The target is a carboxymuconolactone decarboxylase family protein from Hyphomicrobiales.

Target sequence: MTPRIPQLDYAEAGEDVRAAHDEEMRLRGRMTNMKRTLLHSPPALRIYGEWFTLRDQLLPVLGNRAILLFAQAICRASRSRVGASFMQRALIQSGEDPDHLAPTEAETALIALGAALGTDPQSVPDPVWDRVAALYPDKTLVDLTAFAGLMVATNLFTDVVRTEFDPELEPFAVTFPDQAR

Starting binder sequence: MAYGNLTPEERYQLQDAQEEALRAYGASPRTYARAIRELKKYDEENPNASLGELISKFIEILARLMR

Predicted starting complex, target first:
Amino acid sequence: MTPRIPQLDYAEAGEDVRAAHDEEMRLRGRMTNMKRTLLHSPPALRIYGEWFTLRDQLLPVLGNRAILLFAQAICRASRSRVGASFMQRALIQSGEDPDHLAPTEAETALIALGAALGTDPQSVPDPVWDRVAALYPDKTLVDLTAFAGLMVATNLFTDVVRTEFDPELEPFAVTFPDQAR
Amino acid sequence: MAYGNLTPEERYQLQDAQEEALRAYGASPRTYARAIRELKKYDEENPNASLGELISKFIEILARLMR
């Protein structure tokens, strides 16, 4: 698939875009094809990067595996190949065996919520929400919901602009029925 | 937590080295995940390990698992 917006390289960039590139590299160490697209607008790159800020808020409360399982549930329900493959890579890099995941009770609740959010946020069943809400204080519920919003936004962006699949994702690729790739 | 002796930049460098080794050996995701778990255990036992020591140890682990 051909991207709808060119994916910038550092050598092609003007001074303000290079500064945004260097800051993102300092903060997060990686320029993915999505980020190369976002680079056309340094404010957009910074805003979408707040996914990591919200992830960091959740980390001491949920733990890394729970966050990844929640995000993966959103990506799979959205049928985002790029998003789901990045979450698969993150799970494997955390040491999880993708064929032998045994979710905890809390993680099962988060997976159900993530799947509902990725499918249709207007139709999240009250029991699915209530199960998660019983586990966490209001601040965490806000962080979780905001994080999910940025995960959905990321999936929407990569789908609409037809982001090229990053070569480093190939060993971790998630595919969906009825998708060619 | 894991890799406490590494700076944030060094943790990314370790990740890049691990993924390059994955490609070089053609390791399955399951084998790669196991190699990562073994390296984390090594780091727990050797909390002052440098970036270079961790990369070398990962390659030793992965090579063994691919044997």

Every structure and binding effect described here is a computational prediction, not a measurement.

## Variant 1: Asp16 and Arg23

Given the swaps Asp16 to Gly and Arg23 to Ser in the binder's first helix, the variant is expected to roughly equal the starting design in binding the target. Neither is placed reliably on the target, so no contacts can be compared. The starting design remains the template, the best design so far and the basis for the next swap.

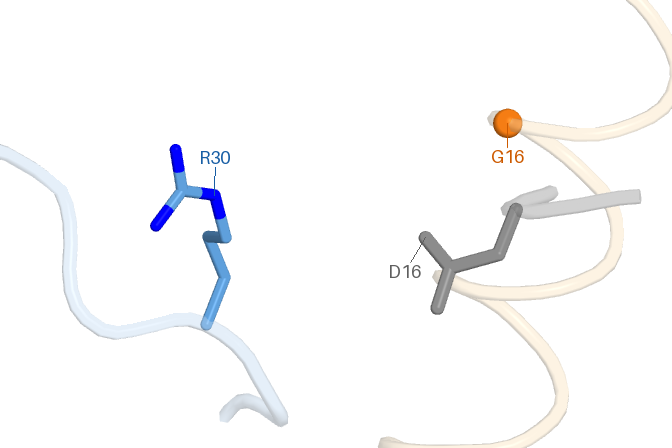
Binder Asp16 to Gly near target Arg30, with the old side chain in gray, the new in orange and the target in blue. Dashes in these pictures mark polar contacts in a single prediction; the description keeps to bonds found in a majority of the models.

## Variant 2: Arg37

If the binder is given Arg37 to Ser in helix 2, it is predicted to bind the target worse. A long, positive side chain becomes short and neutral, but without a dependable pose for either design, contacts cannot explain the decline. Arg37 stays.

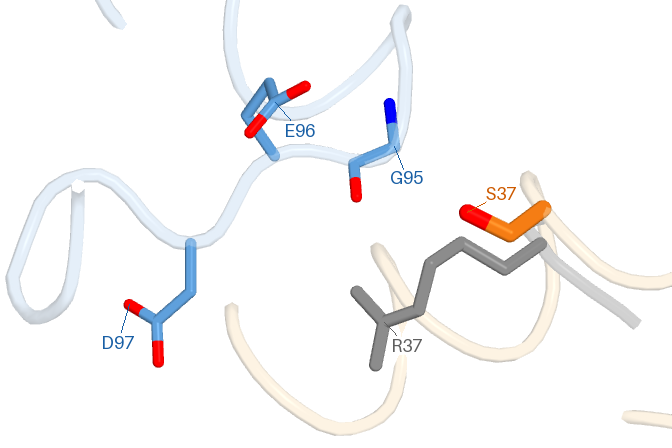
Binder Arg37 to Ser, with target Gly95, Glu96 and Asp97.

## Variant 3: Tyr32

Swapping Tyr32 to Ile in helix 2 leaves predicted affinity about level with the template. The binder's placement is uncertain with either the aromatic ring or the branched aliphatic side chain, and the swap is not kept.

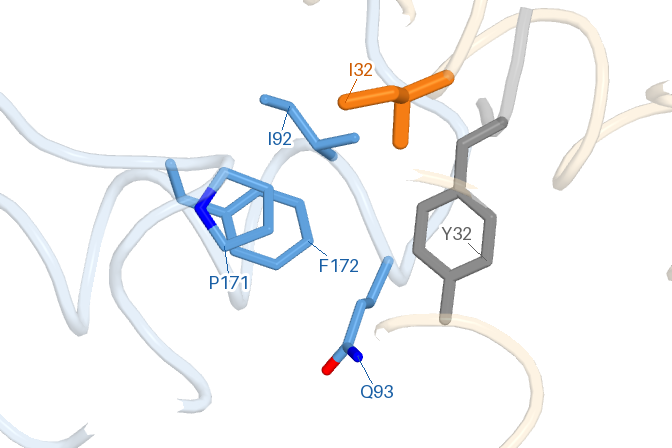
Binder Tyr32 to Ile, with target Ile92, Gln93, Pro171 and Phe172.

## Variant 4: Arg30

Given Arg30 to Leu in the binder's second helix, the variant is expected to fall short of the template in binding. Exchanging a positive charge for a hydrophobic group still yields no reliable pose, leaving the loss unexplained. The template is unchanged.

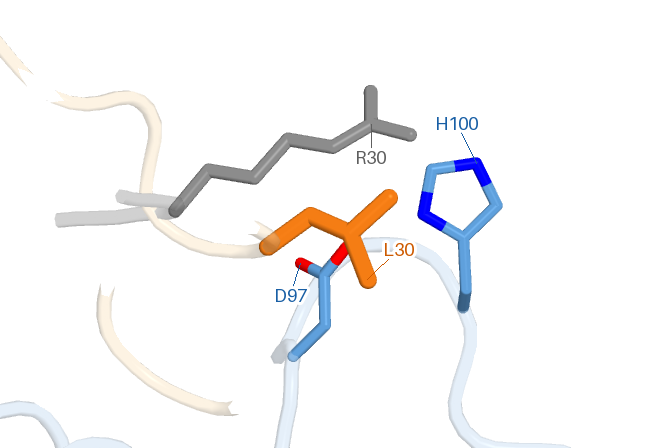
Binder Arg30 to Leu, with target Asp97 and His100.

## Variant 5: Glu19 and Arg30

If the binder receives Glu19 to Ser and Arg30 to Glu, it is predicted to bind less well. The pair removes a negative charge from helix 1 and reverses a charge on helix 2. The pose remains unresolved and the two effects cannot be separated. Both swaps are dropped.

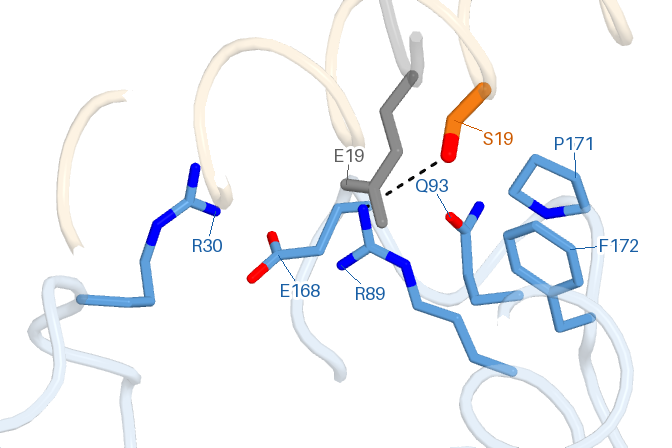
Binder Glu19 to Ser, with target residues including Arg30, Arg89, Gln93 and Phe172.

## Variant 6: Ala33

Ala33 to Leu in helix 2 brings a large gain in predicted affinity. The binder now adopts a well-defined pose, with Leu33 lying against target Ile92 and the adjoining loop residues Gly95, Glu96 and Asp97. Leucine reaches farther than alanine and plausibly supplies a hydrophobic anchor that this design has lacked. The variant becomes the template.

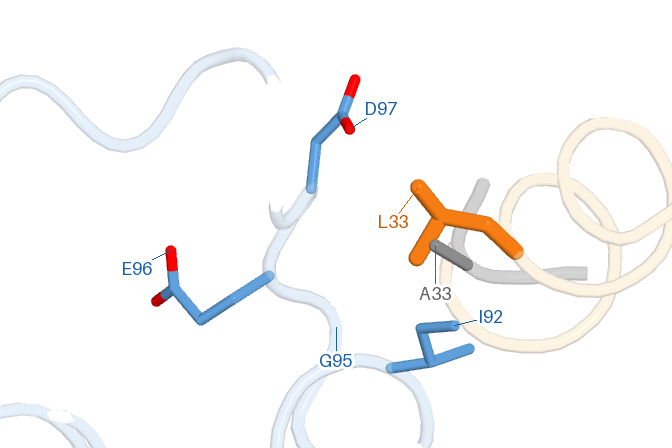
Binder Ala33 to Leu, with target Ile92, Gly95, Glu96 and Asp97.

## Variant 7: Ile36

Given Ile36 to Leu in helix 2, the variant is expected to bind less well than the template. Ile36 rests against target Ile92 and Gln93, whereas leucine only grazes them. Target Gln93 trades contacts with binder Gln15 and Gln18 for ones with Glu19 and Tyr32, and binder Lys40 stops packing against target Ser94. Since the two side chains are isomers, shape probably matters here more than hydrophobicity. Ile36 stays.

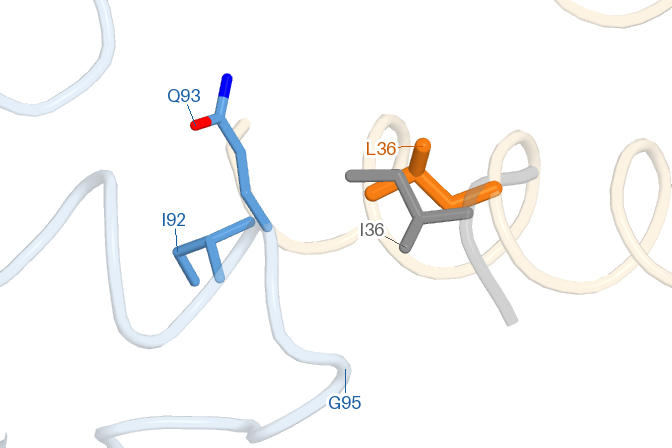
Binder Ile36 to Leu, with target Ile92, Gln93 and Gly95.

## Variant 8: Asp16 and Leu33

If the binder is given Asp16 to Arg and Leu33 to Arg, it is predicted to bind far worse. In the template, Asp16 forms a salt bridge with target Arg30, and Leu33 covers target Ile92 and its neighboring loop. The variant has no reliable pose. Charge repulsion at position 16 and a charged group in the packing site at 33 could each contribute. Neither swap is kept.

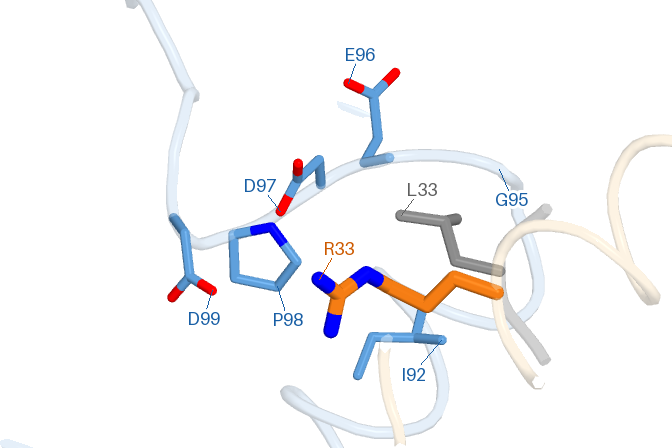
Binder Leu33 to Arg, with target Ile92 and Gly95 through Asp99.

## Variant 9: Tyr25 and Pro29

Tyr25 to Glu together with Pro29 to Asn gives a predicted affinity gain. Position 25, in helix 1, makes no persistent target contact in either form. In helix 2, Pro29 only brushes target Pro171, while Asn29 hydrogen-bonds to that residue's backbone and packs against target Ile92. These contacts may account for the gain, although neither swap is tested alone. Both enter the template.

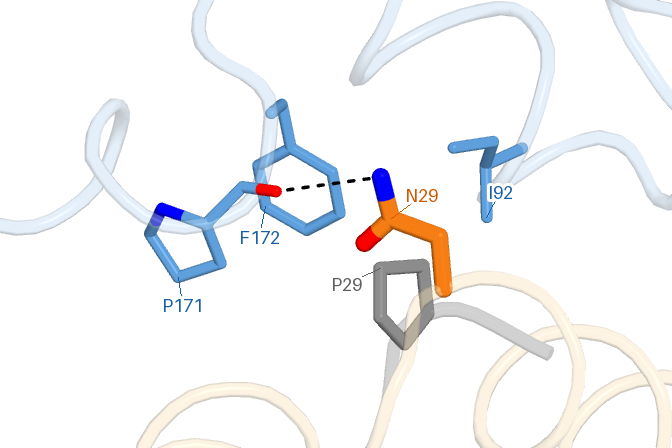
Binder Pro29 to Asn, with target Ile92, Pro171 and Phe172.

## Variant 10: Gln18 and Ile36

Given Gln18 to Ser in helix 1 and Ile36 to Tyr in helix 2, the variant is expected to fall short of the template in binding. Ser18 loses the hydrogen bond to target Gln93. Tyr36 keeps the packing against target Ile92 and Gln93 and hydrogen-bonds to the latter, as binder Gln15 and Glu19 now do. However, binder Asn29 and Tyr32 both leave Ile92, so the added polar contacts may not repay the lost packing. The pair is dropped.

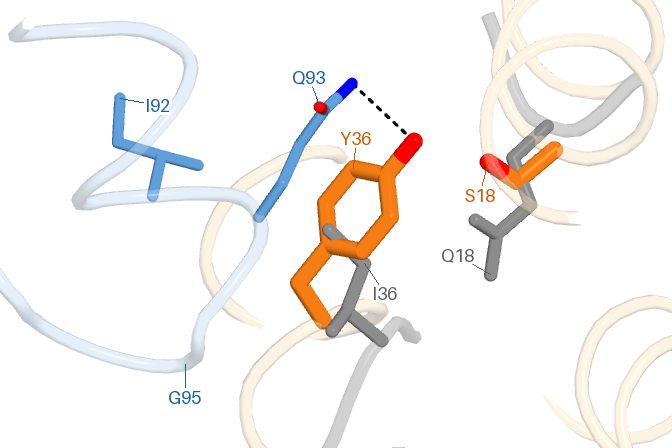
Binder Ile36 to Tyr and Gln18 to Ser, with target Ile92, Gln93 and Gly95.

## Variant 11: Tyr12 and Gln18

If the binder receives Tyr12 to Ser and Gln18 to Met in helix 1, it is predicted to bind better. Tyr12 lies against target Arg28 and Gly29. Ser12 instead hydrogen-bonds to the Gly29 backbone and, through its own backbone, to target Arg30. Met18 gives up the hydrogen bond to target Gln93 and scarcely contacts it.

Binder Pro8 now meets target Leu27 and Arg28, and binder Glu9 meets target Met25. Meanwhile, binder Leu22 and Asn29 release target Pro171, and Asn29 also leaves target Ile92. The small serine may let the start of the helix sit closer, though its effect is not isolated. Both swaps carry forward.

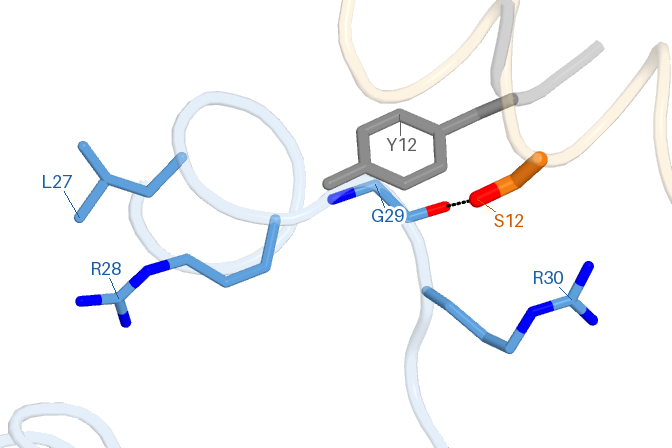
Binder Tyr12 to Ser, with target Leu27, Arg28, Gly29 and Arg30.

## Variant 12: Ser12 and Arg37

Ser12 to Gln combined with Arg37 to Lys produces a large loss in predicted affinity. Gln12 touches target Gly29 but makes neither of serine's hydrogen bonds, and binder Pro8 and Glu9 lose target Leu27 and Met25, respectively. Lys37 keeps the positive charge but only skims target Gly95, without arginine's hydrogen bond to its backbone. Either site could explain the loss, which new contacts with target Pro171 and Phe172 do not offset. The template stands.

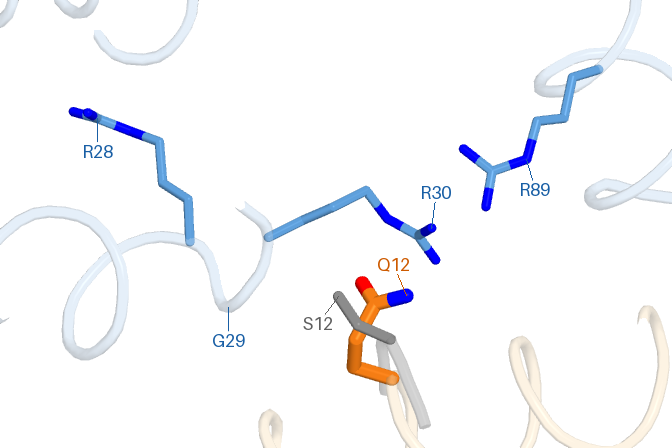
Binder Ser12 to Gln, with target Arg28, Gly29, Arg30 and Arg89.

## Variant 13: Asp16

Given Asp16 to Val, the variant is expected to fall far short of the template in binding. In this template, Asp16 forms salt bridges with target Arg30 and Arg89, whereas valine merely rests against Arg30. Binder Pro8 and Glu9 also lose their packing. A carboxylate between these arginines appears important in the established pose, and a new bridge from binder Glu19 to target Arg30 does not compensate. Asp16 stays.

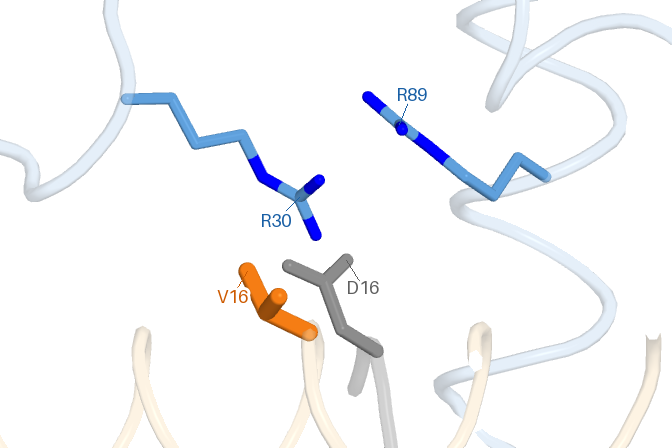
Binder Asp16 to Val, with target Arg30 and Arg89.

## Variant 14: Asn29

If the binder is given Asn29 to Leu, it is predicted to bind the target better. Asn29 has no lasting contact in this template, while Leu29 packs against target Ile92. Burying more of that hydrophobic side chain probably outweighs the loss of a hydrogen bond from binder Glu19 to target Gln93 and of packing between binder Arg37 and target Gly95. Leu29 joins the template.

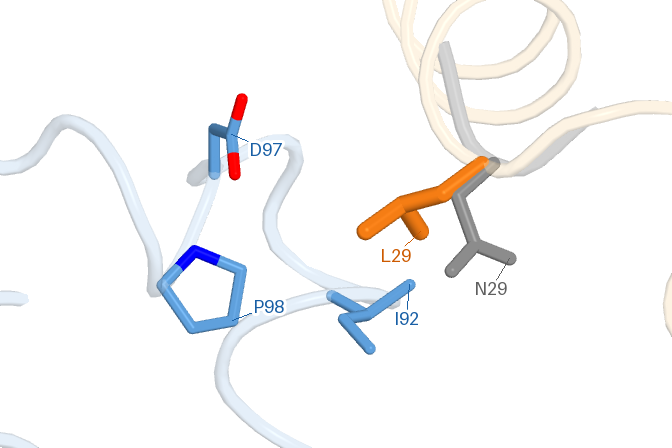
Binder Asn29 to Leu, with target Ile92, Asp97 and Pro98.

## Variant 15: Glu9

Glu9 to Asp in helix 1 leads to a large predicted affinity loss. Glu9 lies against target Met25, but aspartate, one methylene shorter, holds no stable contact. The bridge from binder Asp16 to target Arg89 and the packing of binder Leu33 on target Ile92 also disappear, while contacts form at target Pro171 and Phe172. With charge unchanged, reach or aspartate's poorer helix propensity may be responsible. Glu9 stays.

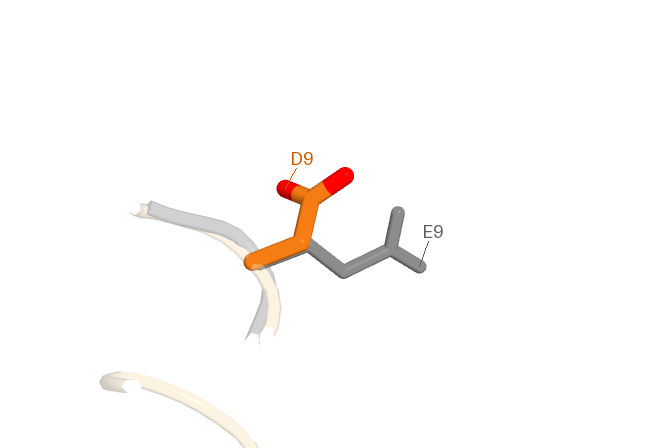
Binder Glu9 to Asp, with the old binder overlaid on the new pose and no target residue near enough to draw.

## Variant 16: Glu9 and Leu33

Given Glu9 to Ile and Leu33 to Ala, the variant is expected to roughly match the template in binding. Ile9 preserves the contact with target Met25, suggesting that it needs no charge. Ala33 keeps only target Gly95, and binder Asp16 loses its bridge to target Arg89. However, binder Leu22 and Leu29 gain target Phe172, and binder Arg30 gains target Asp97. The more developed interface may depend less on Leu33, or Ile9 may offset its removal. Neither swap is kept.

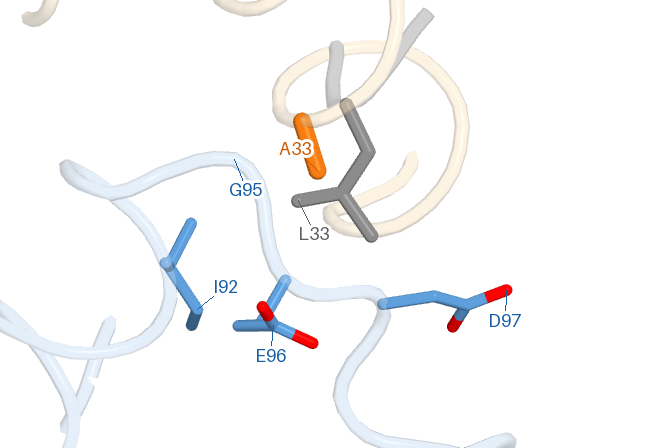
Binder Leu33 to Ala, with target Ile92, Gly95, Glu96 and Asp97.

## Final design and target preferences

The best design is variant 14, predicted to bind far better than the start. It carries Tyr12 to Ser, Gln18 to Met, Tyr25 to Glu, Pro29 to Leu and Ala33 to Leu.

Final binder sequence: MAYGNLTPEERSQLQDAMEEALRAEGASLRTYLRAIRELKKYDEENPNASLGELISKFIEILARLMR

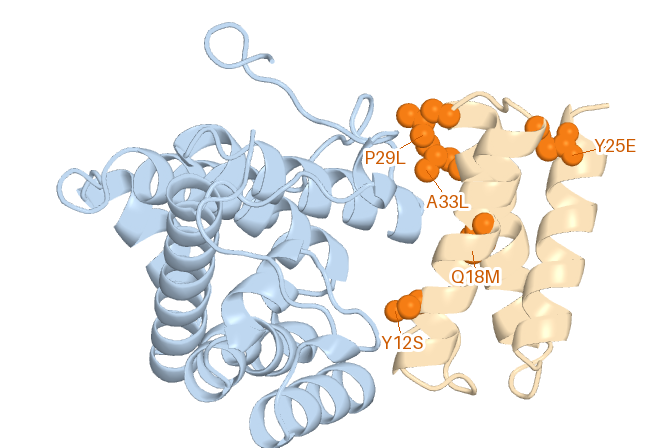
The final complex, with the target in pale blue, the binder in pale orange and side chains that differ from the start as orange spheres.

On binder helix 2, the predictions favor a hydrophobic cluster around target Ile92, made of Leu29, Tyr32, Leu33 and the beta-branched Ile36. Beside it, the long side chains of binder Arg37 and Lys40 hydrogen-bond to the target backbone at Gly95 and Ser94, respectively.

On helix 1, they favor acidic residues facing the target's arginines, with Asp16 bridging target Arg30 and Arg89 and Glu19 also pairing with Arg89. Binder Gln15 lies against target Arg89 and Gln93. A small polar residue at position 12 appears to suit the target's Gly29 loop, alongside binder Pro8 against target Leu27 and Arg28 and a side chain at 9 that reaches target Met25.

The predictions disfavor valine at binder position 16, aspartate at 9, leucine at 36 and, in the starting design, serine at 37 or leucine at 30. Arginines at 16 and 33, Gln12 with Lys37, and Ser18 with Tyr36 are disfavored as pairs. Even swaps that preserve charge or size can cost predicted affinity when they alter reach or shape.